The target was a carrier domain-containing protein from Rhodobacterales.

Target sequence: MSFHFDTIRTDVAQALFMAPDDIGMEDNLGDLGLDSMRIMTLVLGWQDKGLTANFLSFAEDQTLAAWKAAFDAQQTNDA

Starting minibinder sequence: SIKEEVIREVIRRLREVLENPEISAVEVAVELADAVLEALRDPEVSEEDKEKLKALADRLFQIYKAAKTDKEEARRKIRELIEDLQ

Co-folded model of the target and the binder:
Amino acid sequence: MSFHFDTIRTDVAQALFMAPDDIGMEDNLGDLGLDSMRIMTLVLGWQDKGLTANFLSFAEDQTLAAWKAAFDAQQTNDA
Amino acid sequence: SIKEEVIREVIRRLREVLENPEISAVEVAVELADAVLEALRDPEVSEEDKEKLKALADRLFQIYKAAKTDKEEARRKIRELIEDLQ
Repeated sequence: MSFHFDTIRTDVAQALFMAPDDIGMEDNLGDLGLDSMRIMTLVLGWQDKGLTANFLSFAEDQTLAAWKAAFDAQQTNDA
Repeated sequence: SIKEEVIREVIRRLREVLENPEISAVEVAVELADAVLEALRDPEVSEEDKEKLKALADRLFQIYKAAKTDKEEARRKIRELIEDLQ
């Protein structure tokens, strides 16, 4: 199964009841309402789809920009 | 300190999981990880304590992951974490 950063953006938007384009790359996702329970559930689901990035990469900085950087870094290891 | 209070609560809740089969290891791991991640957002927490809390969050995520597929592995990870935190 192909796993893209757009999957992350869409899943986050769905959890927040927002359109994907309404979430800024530097928006604090916790301030938008994405709690830690949701983050853990999402990361596990993404790992089931092939994400290999460490959970801490998503826990420390909760912005789409930080999560894209973590996603891009794991792609070099996966390839 | 905030770190010490979080660690105390982690130990207390994980012991409850081991002692009471009605308590879900999956749900408790999520609950505790949430508390740890909230502590990481507190600006009063030192950088040294943040590193310890990050390690704790990772351990709780590994418990969560194990608990979804292998109860005995999850229980082993829980016992190891309690021992390490003592």

Every structure and binding outcome here was predicted by computation, not measured.

## Variant 1: L37P

In the model, L37P appeared to leave the binder worse at binding. L37, on the binder's second helix, had rested against target S36, F55 and A59; with proline, no reliable complex emerged. Proline probably both shrank that contact and strained the helix. The starting design remained our template, the best design so far.

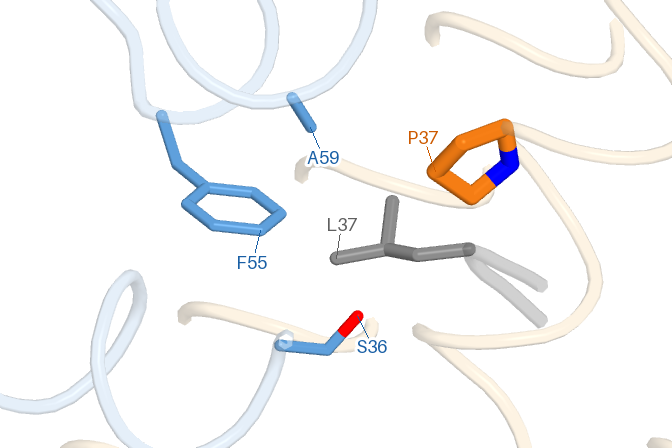
L37P beside target S36, F55 and A59, with the old side chain gray, the new one orange and target residues blue. Throughout, dashed lines are the polar contacts of just the one model drawn; the text follows the consensus of the predictions, so the two can differ.

## Variant 2: V30A+D58L+F61L

Consider V30A+D58L+F61L, which sharply worsened predicted binding. Binder V30 had touched target M37. On the third helix, D58 had grazed target N54 and L56, while F61 had nestled among target M40, V43, L44, Q47 and F55. The variant could not be placed confidently, perhaps because trimming valine and phenylalanine removed too much nonpolar surface.

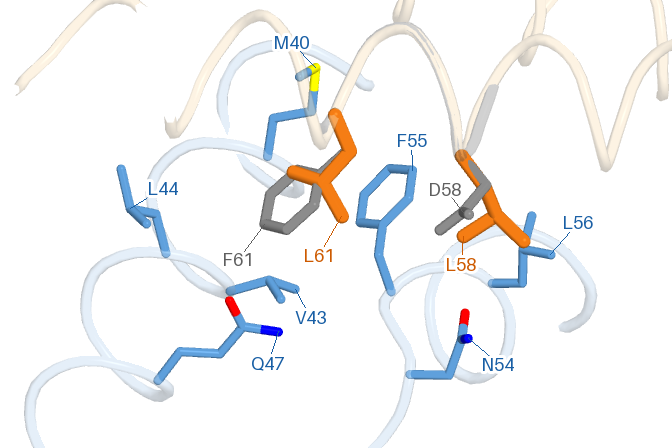
F61L and D58L overlaid on the template's pose, near target M40, L44, N54, F55 and L56.

## Variant 3: F61R

Predicted binding after F61R was far worse than the template's, and no convincing arrangement was found. Here position 61 changed alone. Its ring had occupied a largely greasy patch around target M40, V43, L44 and F55, where burying a charged arginine would likely be costly.

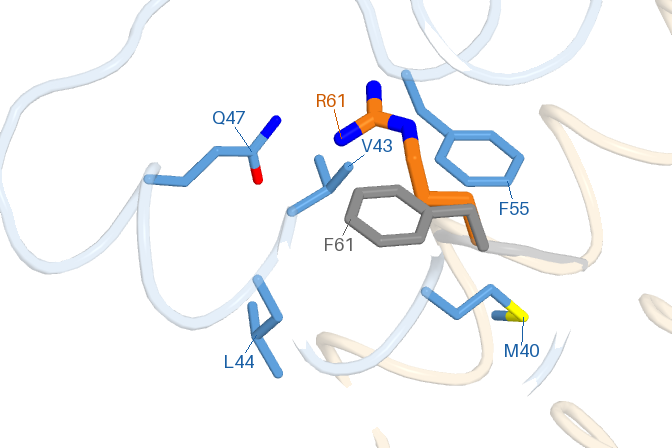
F61R overlaid on the template's pose, among target M40, V43, L44, Q47 and F55.

## Variant 4: A57F+F61I

As modelled, A57F+F61I seemed to make a poorer binder, with no dependable pose. Binder A57 had only brushed target F55 and L56. A ring there apparently could not make up for exchanging the broad F61 side chain for isoleucine, or else caused crowding of its own.

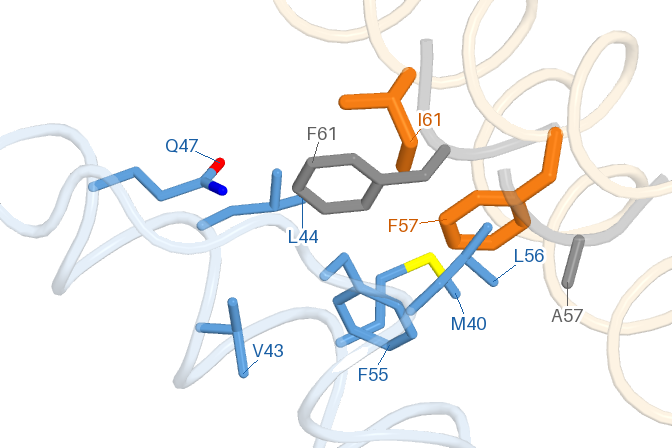
F61I and A57F with target M40, L44, F55 and L56.

## Variant 5: A57G

Take A57G, which left predicted binding about where it was. Glycine still skimmed target L56 but no longer F55. Elsewhere, binder Y64 gained a hydrogen bond to target T41, and binder K54 lost its packing against target E60. The alanine methyl seemed to contribute little, and the template stayed unchanged.

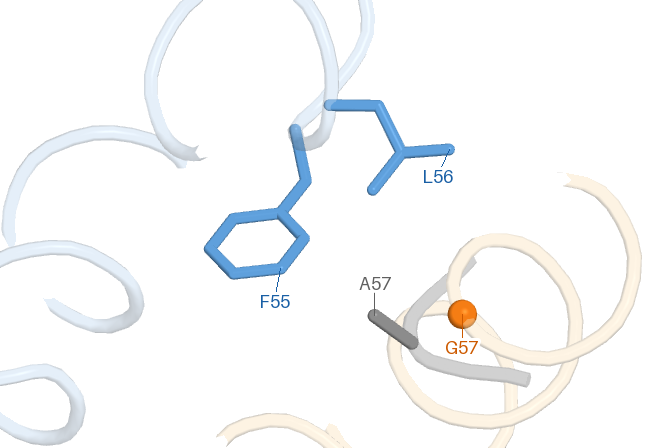
A57G next to target F55 and L56.

## Variant 6: Y64F

Computed binding after Y64F was far better than the template's. On the third helix, the tyrosine had lain against target M40 and L44. Phenylalanine kept both and added target T41, while binder V30 picked up target S36. Only a hydroxyl had been removed, which suggests that this patch preferred a plain ring to one whose polar group must shed water. This variant became the template.

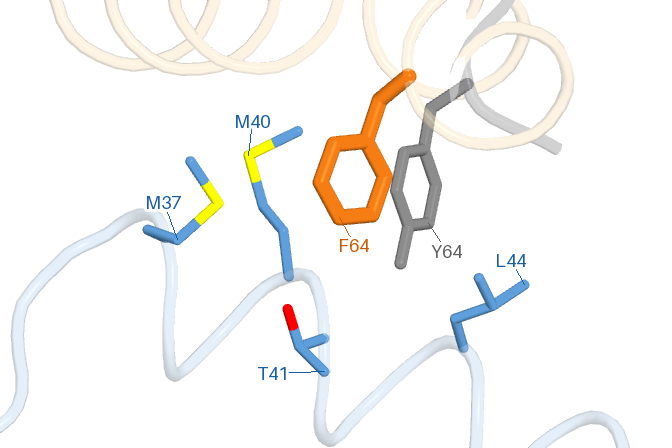
Y64F with target M37, M40, T41 and L44.

## Variant 7: A33V+F61V+F64Y

In the prediction, A33V+F61V+F64Y appeared to leave binding much weaker. Binder V33 added target F55 to alanine's contact with M40, but V61 no longer reached target V43, L44 or Q47. The restored Y64 hydrogen-bonded to target T41, and packing was lost elsewhere at target S36 and L44. The smaller residue 61 and the returning hydroxyl were the likeliest liabilities.

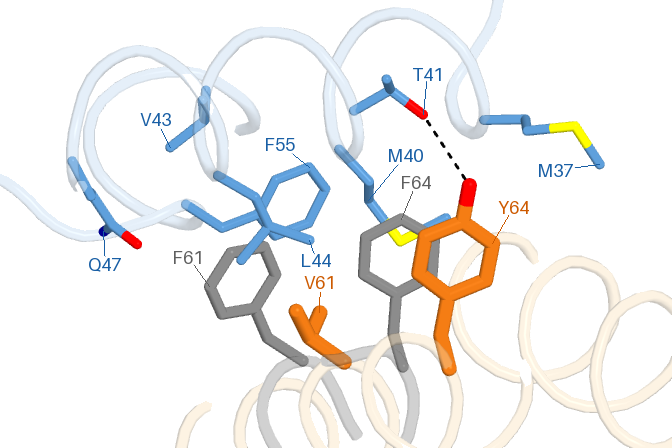
F61V and F64Y near target M40, T41, V43, L44, Q47 and F55.

## Variant 8: A57R+K68L

Now consider A57R+K68L, which greatly weakened modelled binding. Binder R57 leaned on target F55 and A59 and hydrogen-bonded to the A59 backbone, while binder L37 shifted from target A59 to Q62. At position 68, leucine scarcely reached target L44, where lysine had packed. The new hydrogen bond may not have repaid the displaced packing or the cost of partly burying a charge.

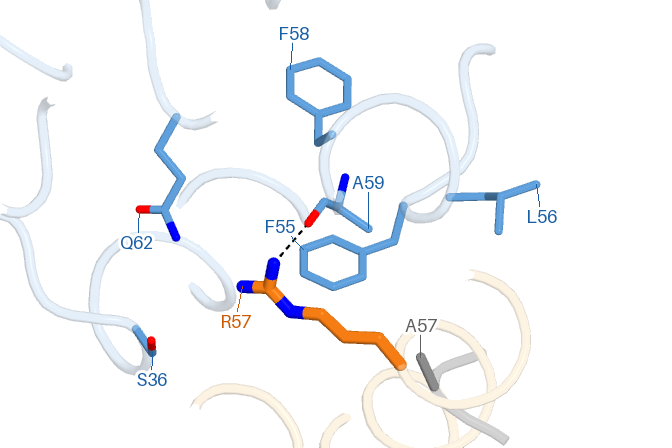
A57R with target F55, L56, A59 and Q62.

## Variant 9: D58Q+F61Y

Predicted binding after D58Q+F61Y was better than the template's. Binder Y61 gave up packing against target V43 and L44, but held M40, Q47 and F55 and formed hydrogen bonds to Q47 and the L44 backbone. Binder Q58 lightly met target N54, F55 and L56, where aspartate had lacked a steady contact. Tyrosine plausibly helped by keeping the ring and finding partners for its hydroxyl, though neither substitution was tested alone. Both were carried forward.

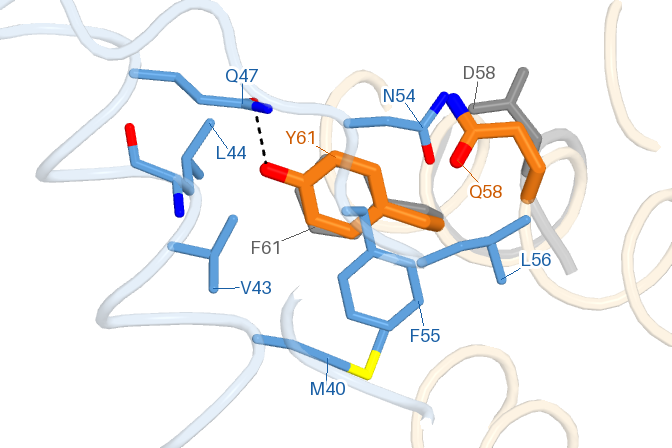
F61Y and D58Q beside target M40, L44, Q47, N54, F55 and L56.

## Variant 10: D34Y+K54H

In the model, D34Y+K54H appeared to leave the binder far worse off, without a trustworthy pose. Binder D34 had hydrogen-bonded to target S36, and binder K54 had formed a salt bridge with target E60. A bulky tyrosine and a shorter, mostly neutral histidine probably could not reproduce those pairings.

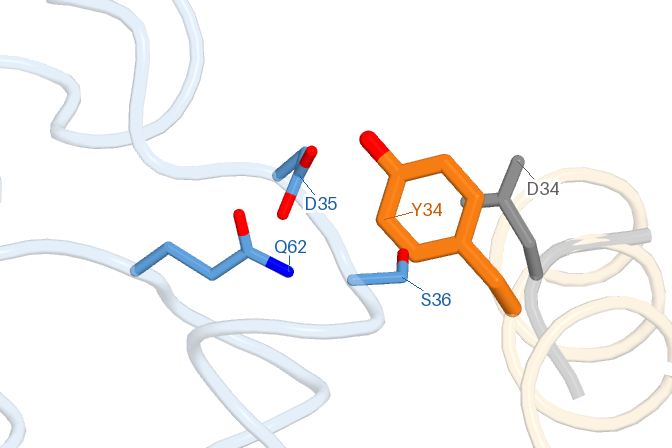
D34Y overlaid on the template's pose, near target D35, S36 and Q62.

## Variant 11: A57P+Q58G+K68W

Look at A57P+Q58G+K68W, which cut predicted binding steeply. Binder P57 sat against target L56, G58 grazed target F55, and W68 kept the contact with target L44, while binder K54 lost packing on target E60. These modest shifts hardly explained the drop. Adjacent proline and glycine, both poor helix formers, may have destabilized the third helix.

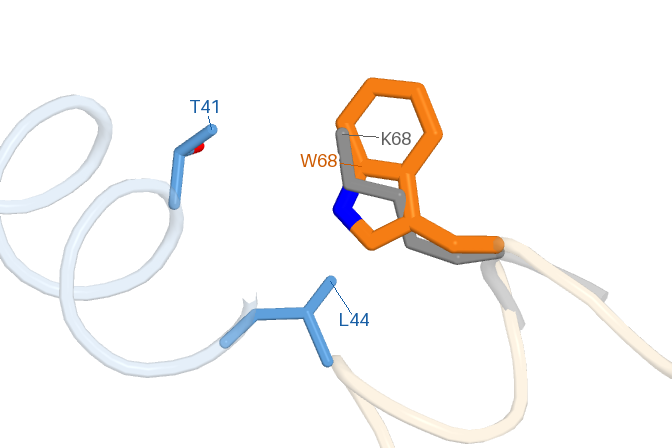
K68W beside target T41 and L44.

## Variant 12: A29G+K65D+K68R

Expected binding after A29G+K65D+K68R fell far below the template's, and the binder's placement became uncertain. Its A29 had just reached target M40, and both lysines had lain against target L44. Aspartate lacks lysine's long nonpolar stem and reverses its charge, making K65D a reasonable but unproven suspect.

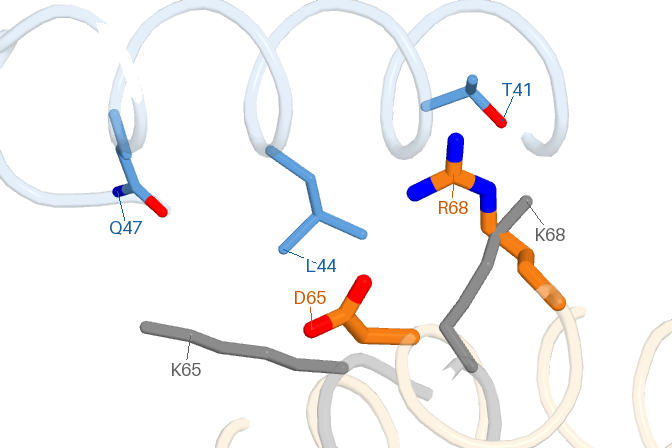
K68R and K65D with target T41, L44 and Q47.

## Variant 13: Y61L+F64H+K68M

By computation, Y61L+F64H+K68M seemed to make a much poorer binder, and no reliable complex formed. Leucine could not supply tyrosine's hydrogen bonds to target L44 and Q47, and histidine brought polarity where binder F64 had covered target M40, T41 and L44. Either might have hurt, as might replacing binder K68 beside target L44.

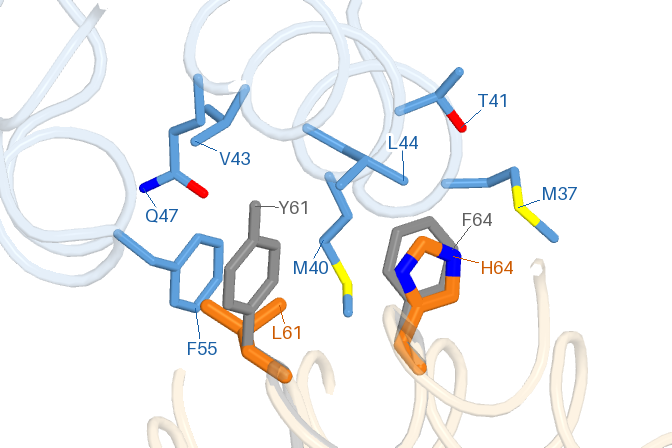
Y61L and F64H overlaid on the template's pose, among target M40, T41, L44, Q47 and F55.

## Variant 14: I7A+A33V+A57L

Consider I7A+A33V+A57L, which improved predicted binding. Binder V33 reached target F55 as well as M40, and L57 settled against target F55 and L56, which alanine had merely brushed. Position 7, on the first helix, had no consistent target contact before or after, and binder D34 lost packing against target S36. Fuller nonpolar coverage of target F55 was a plausible explanation, though the credit could not be divided. All three substitutions entered the template.

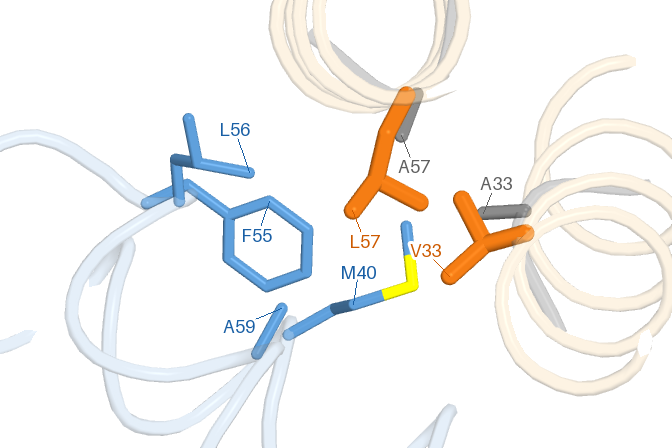
A57L and A33V with target M40, F55, L56 and A59.

## Variant 15: A29G+L57I+F64Y

Modelled binding after A29G+L57I+F64Y was worse than the template's. Binder G29 and I57 kept their predecessors' contacts, while Y64 traded target T41 for L44. Binder D34 and Q58 gained packing, but V26 lost target M37 and V30 lost target S36. The result fitted the earlier preference for phenylalanine at 64, although glycine and isoleucine also favor helices less than the residues they replaced.

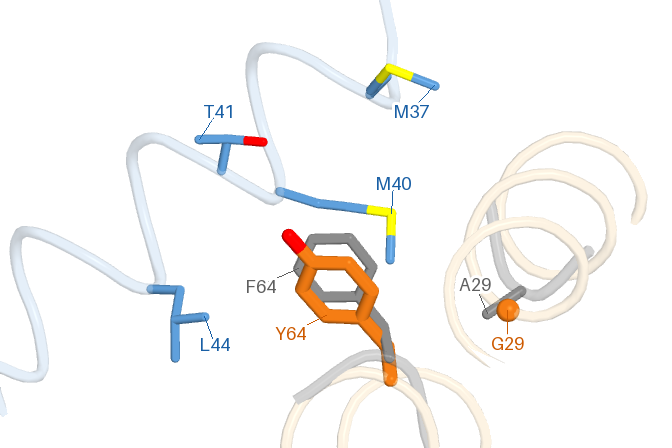
F64Y and A29G near target M37, M40, T41 and L44.

## Variant 16: A29G+K54R

In the model, A29G+K54R appeared to leave binding no better or worse. Binder R54 preserved the salt bridge to target E60 but let go of L56, and G29 lost a faint contact with target M40. Elsewhere, binder L40 gained target E60, F64 gained target M37, and V30 lost target S36. Keeping the positive charge at 54 may have been enough. Neither substitution was retained.

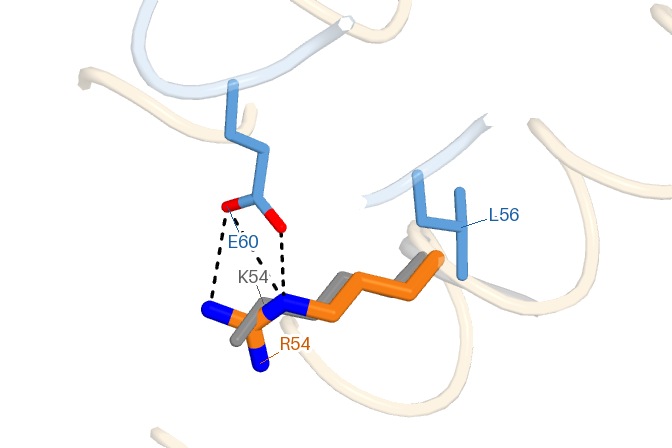
K54R beside target L56 and E60.

## Variant 17: V30S+Q58L+Y61L

Take V30S+Q58L+Y61L, which severely worsened computed binding. Binder S30 kept target M37 but lost S36 and M40, and L58 made no steady contact. Binder L61 still met target M40 and F55, without tyrosine's hydrogen bonds. The salt bridge from binder K54 to target E60 also vanished, and a new one from binder K65 to target D48 evidently did not offset these losses.

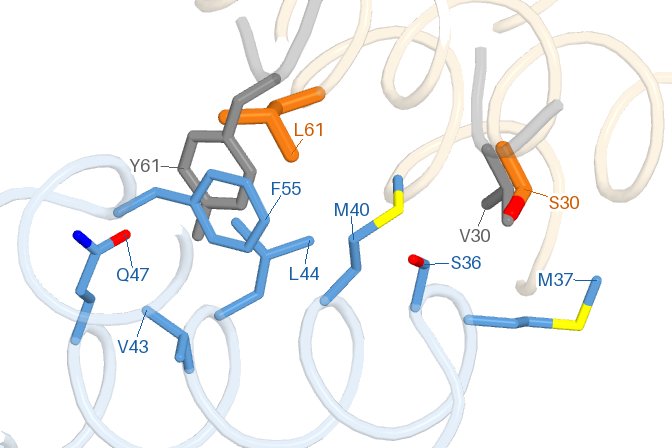
Y61L and V30S with target S36, M37, M40, L44, Q47 and F55.

## Variant 18: Q58F+F64M

Predicted binding after Q58F+F64M was far worse than the template's, with no convincing pose. Binder Q58 had only skirted target N54, F55 and L56, whereas F64 had pressed against target M40 and T41. Flexible methionine may have been a poor stand-in for a flat ring, or the bulk at 58 may have interfered.

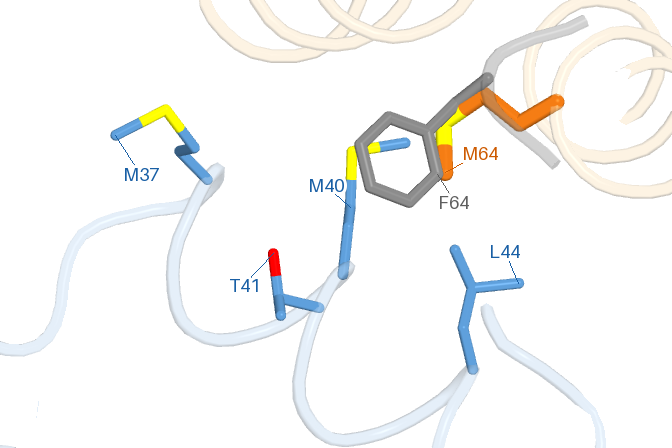
F64M among target M37, M40, T41 and L44.

## The best design and its lessons

The best design was variant 14, which carried I7A+A33V+A57L+D58Q+F61Y+Y64F relative to the start. Its interface was confidently modelled, and its predicted binding was far better than the starting design's.

Final sequence: SIKEEVAREVIRRLREVLENPEISAVEVAVELVDAVLEALRDPEVSEEDKEKLKALLQRLYQIFKAAKTDKEEARRKIRELIEDLQ

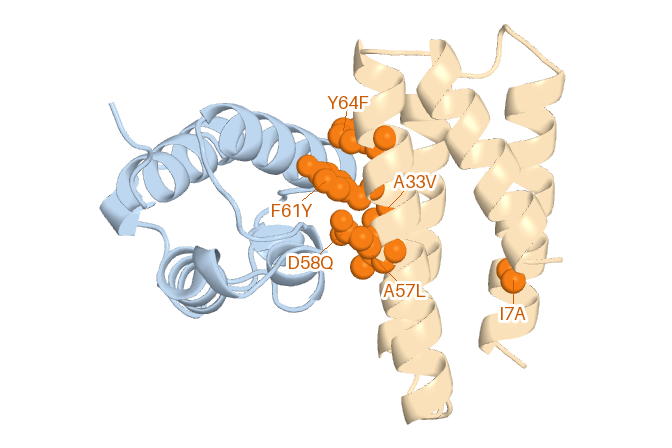
The final complex, with the target pale blue, the binder pale orange and side chains that differ from the start as orange spheres.

So what did this target want? The predictions favored aromatic residues on the binder's third helix: tyrosine at 61, covering target M40 and F55 and hydrogen-bonding to Q47 and the L44 backbone, and phenylalanine at 64, against target M40 and T41. Only the gain at 64 was traced to a single substitution.

Around these rings, they favored nonpolar side chains: binder V30 against target M37 and M40, V33 and L57 around target F55, and L37 against target A59. The best design also kept D34 for a hydrogen bond to target S36, K65 along target L44, and a positive charge at 54 opposite target E60, where arginine seemed to serve as well as lysine.

They argued against giving up the ring at 61, returning the hydroxyl to 64, and putting proline into the contacting helices, though much of that evidence came from combined substitutions. New hydrogen bonds and salt bridges did not reliably improve predicted binding, and seemed worthwhile only when most of the surrounding packing survived.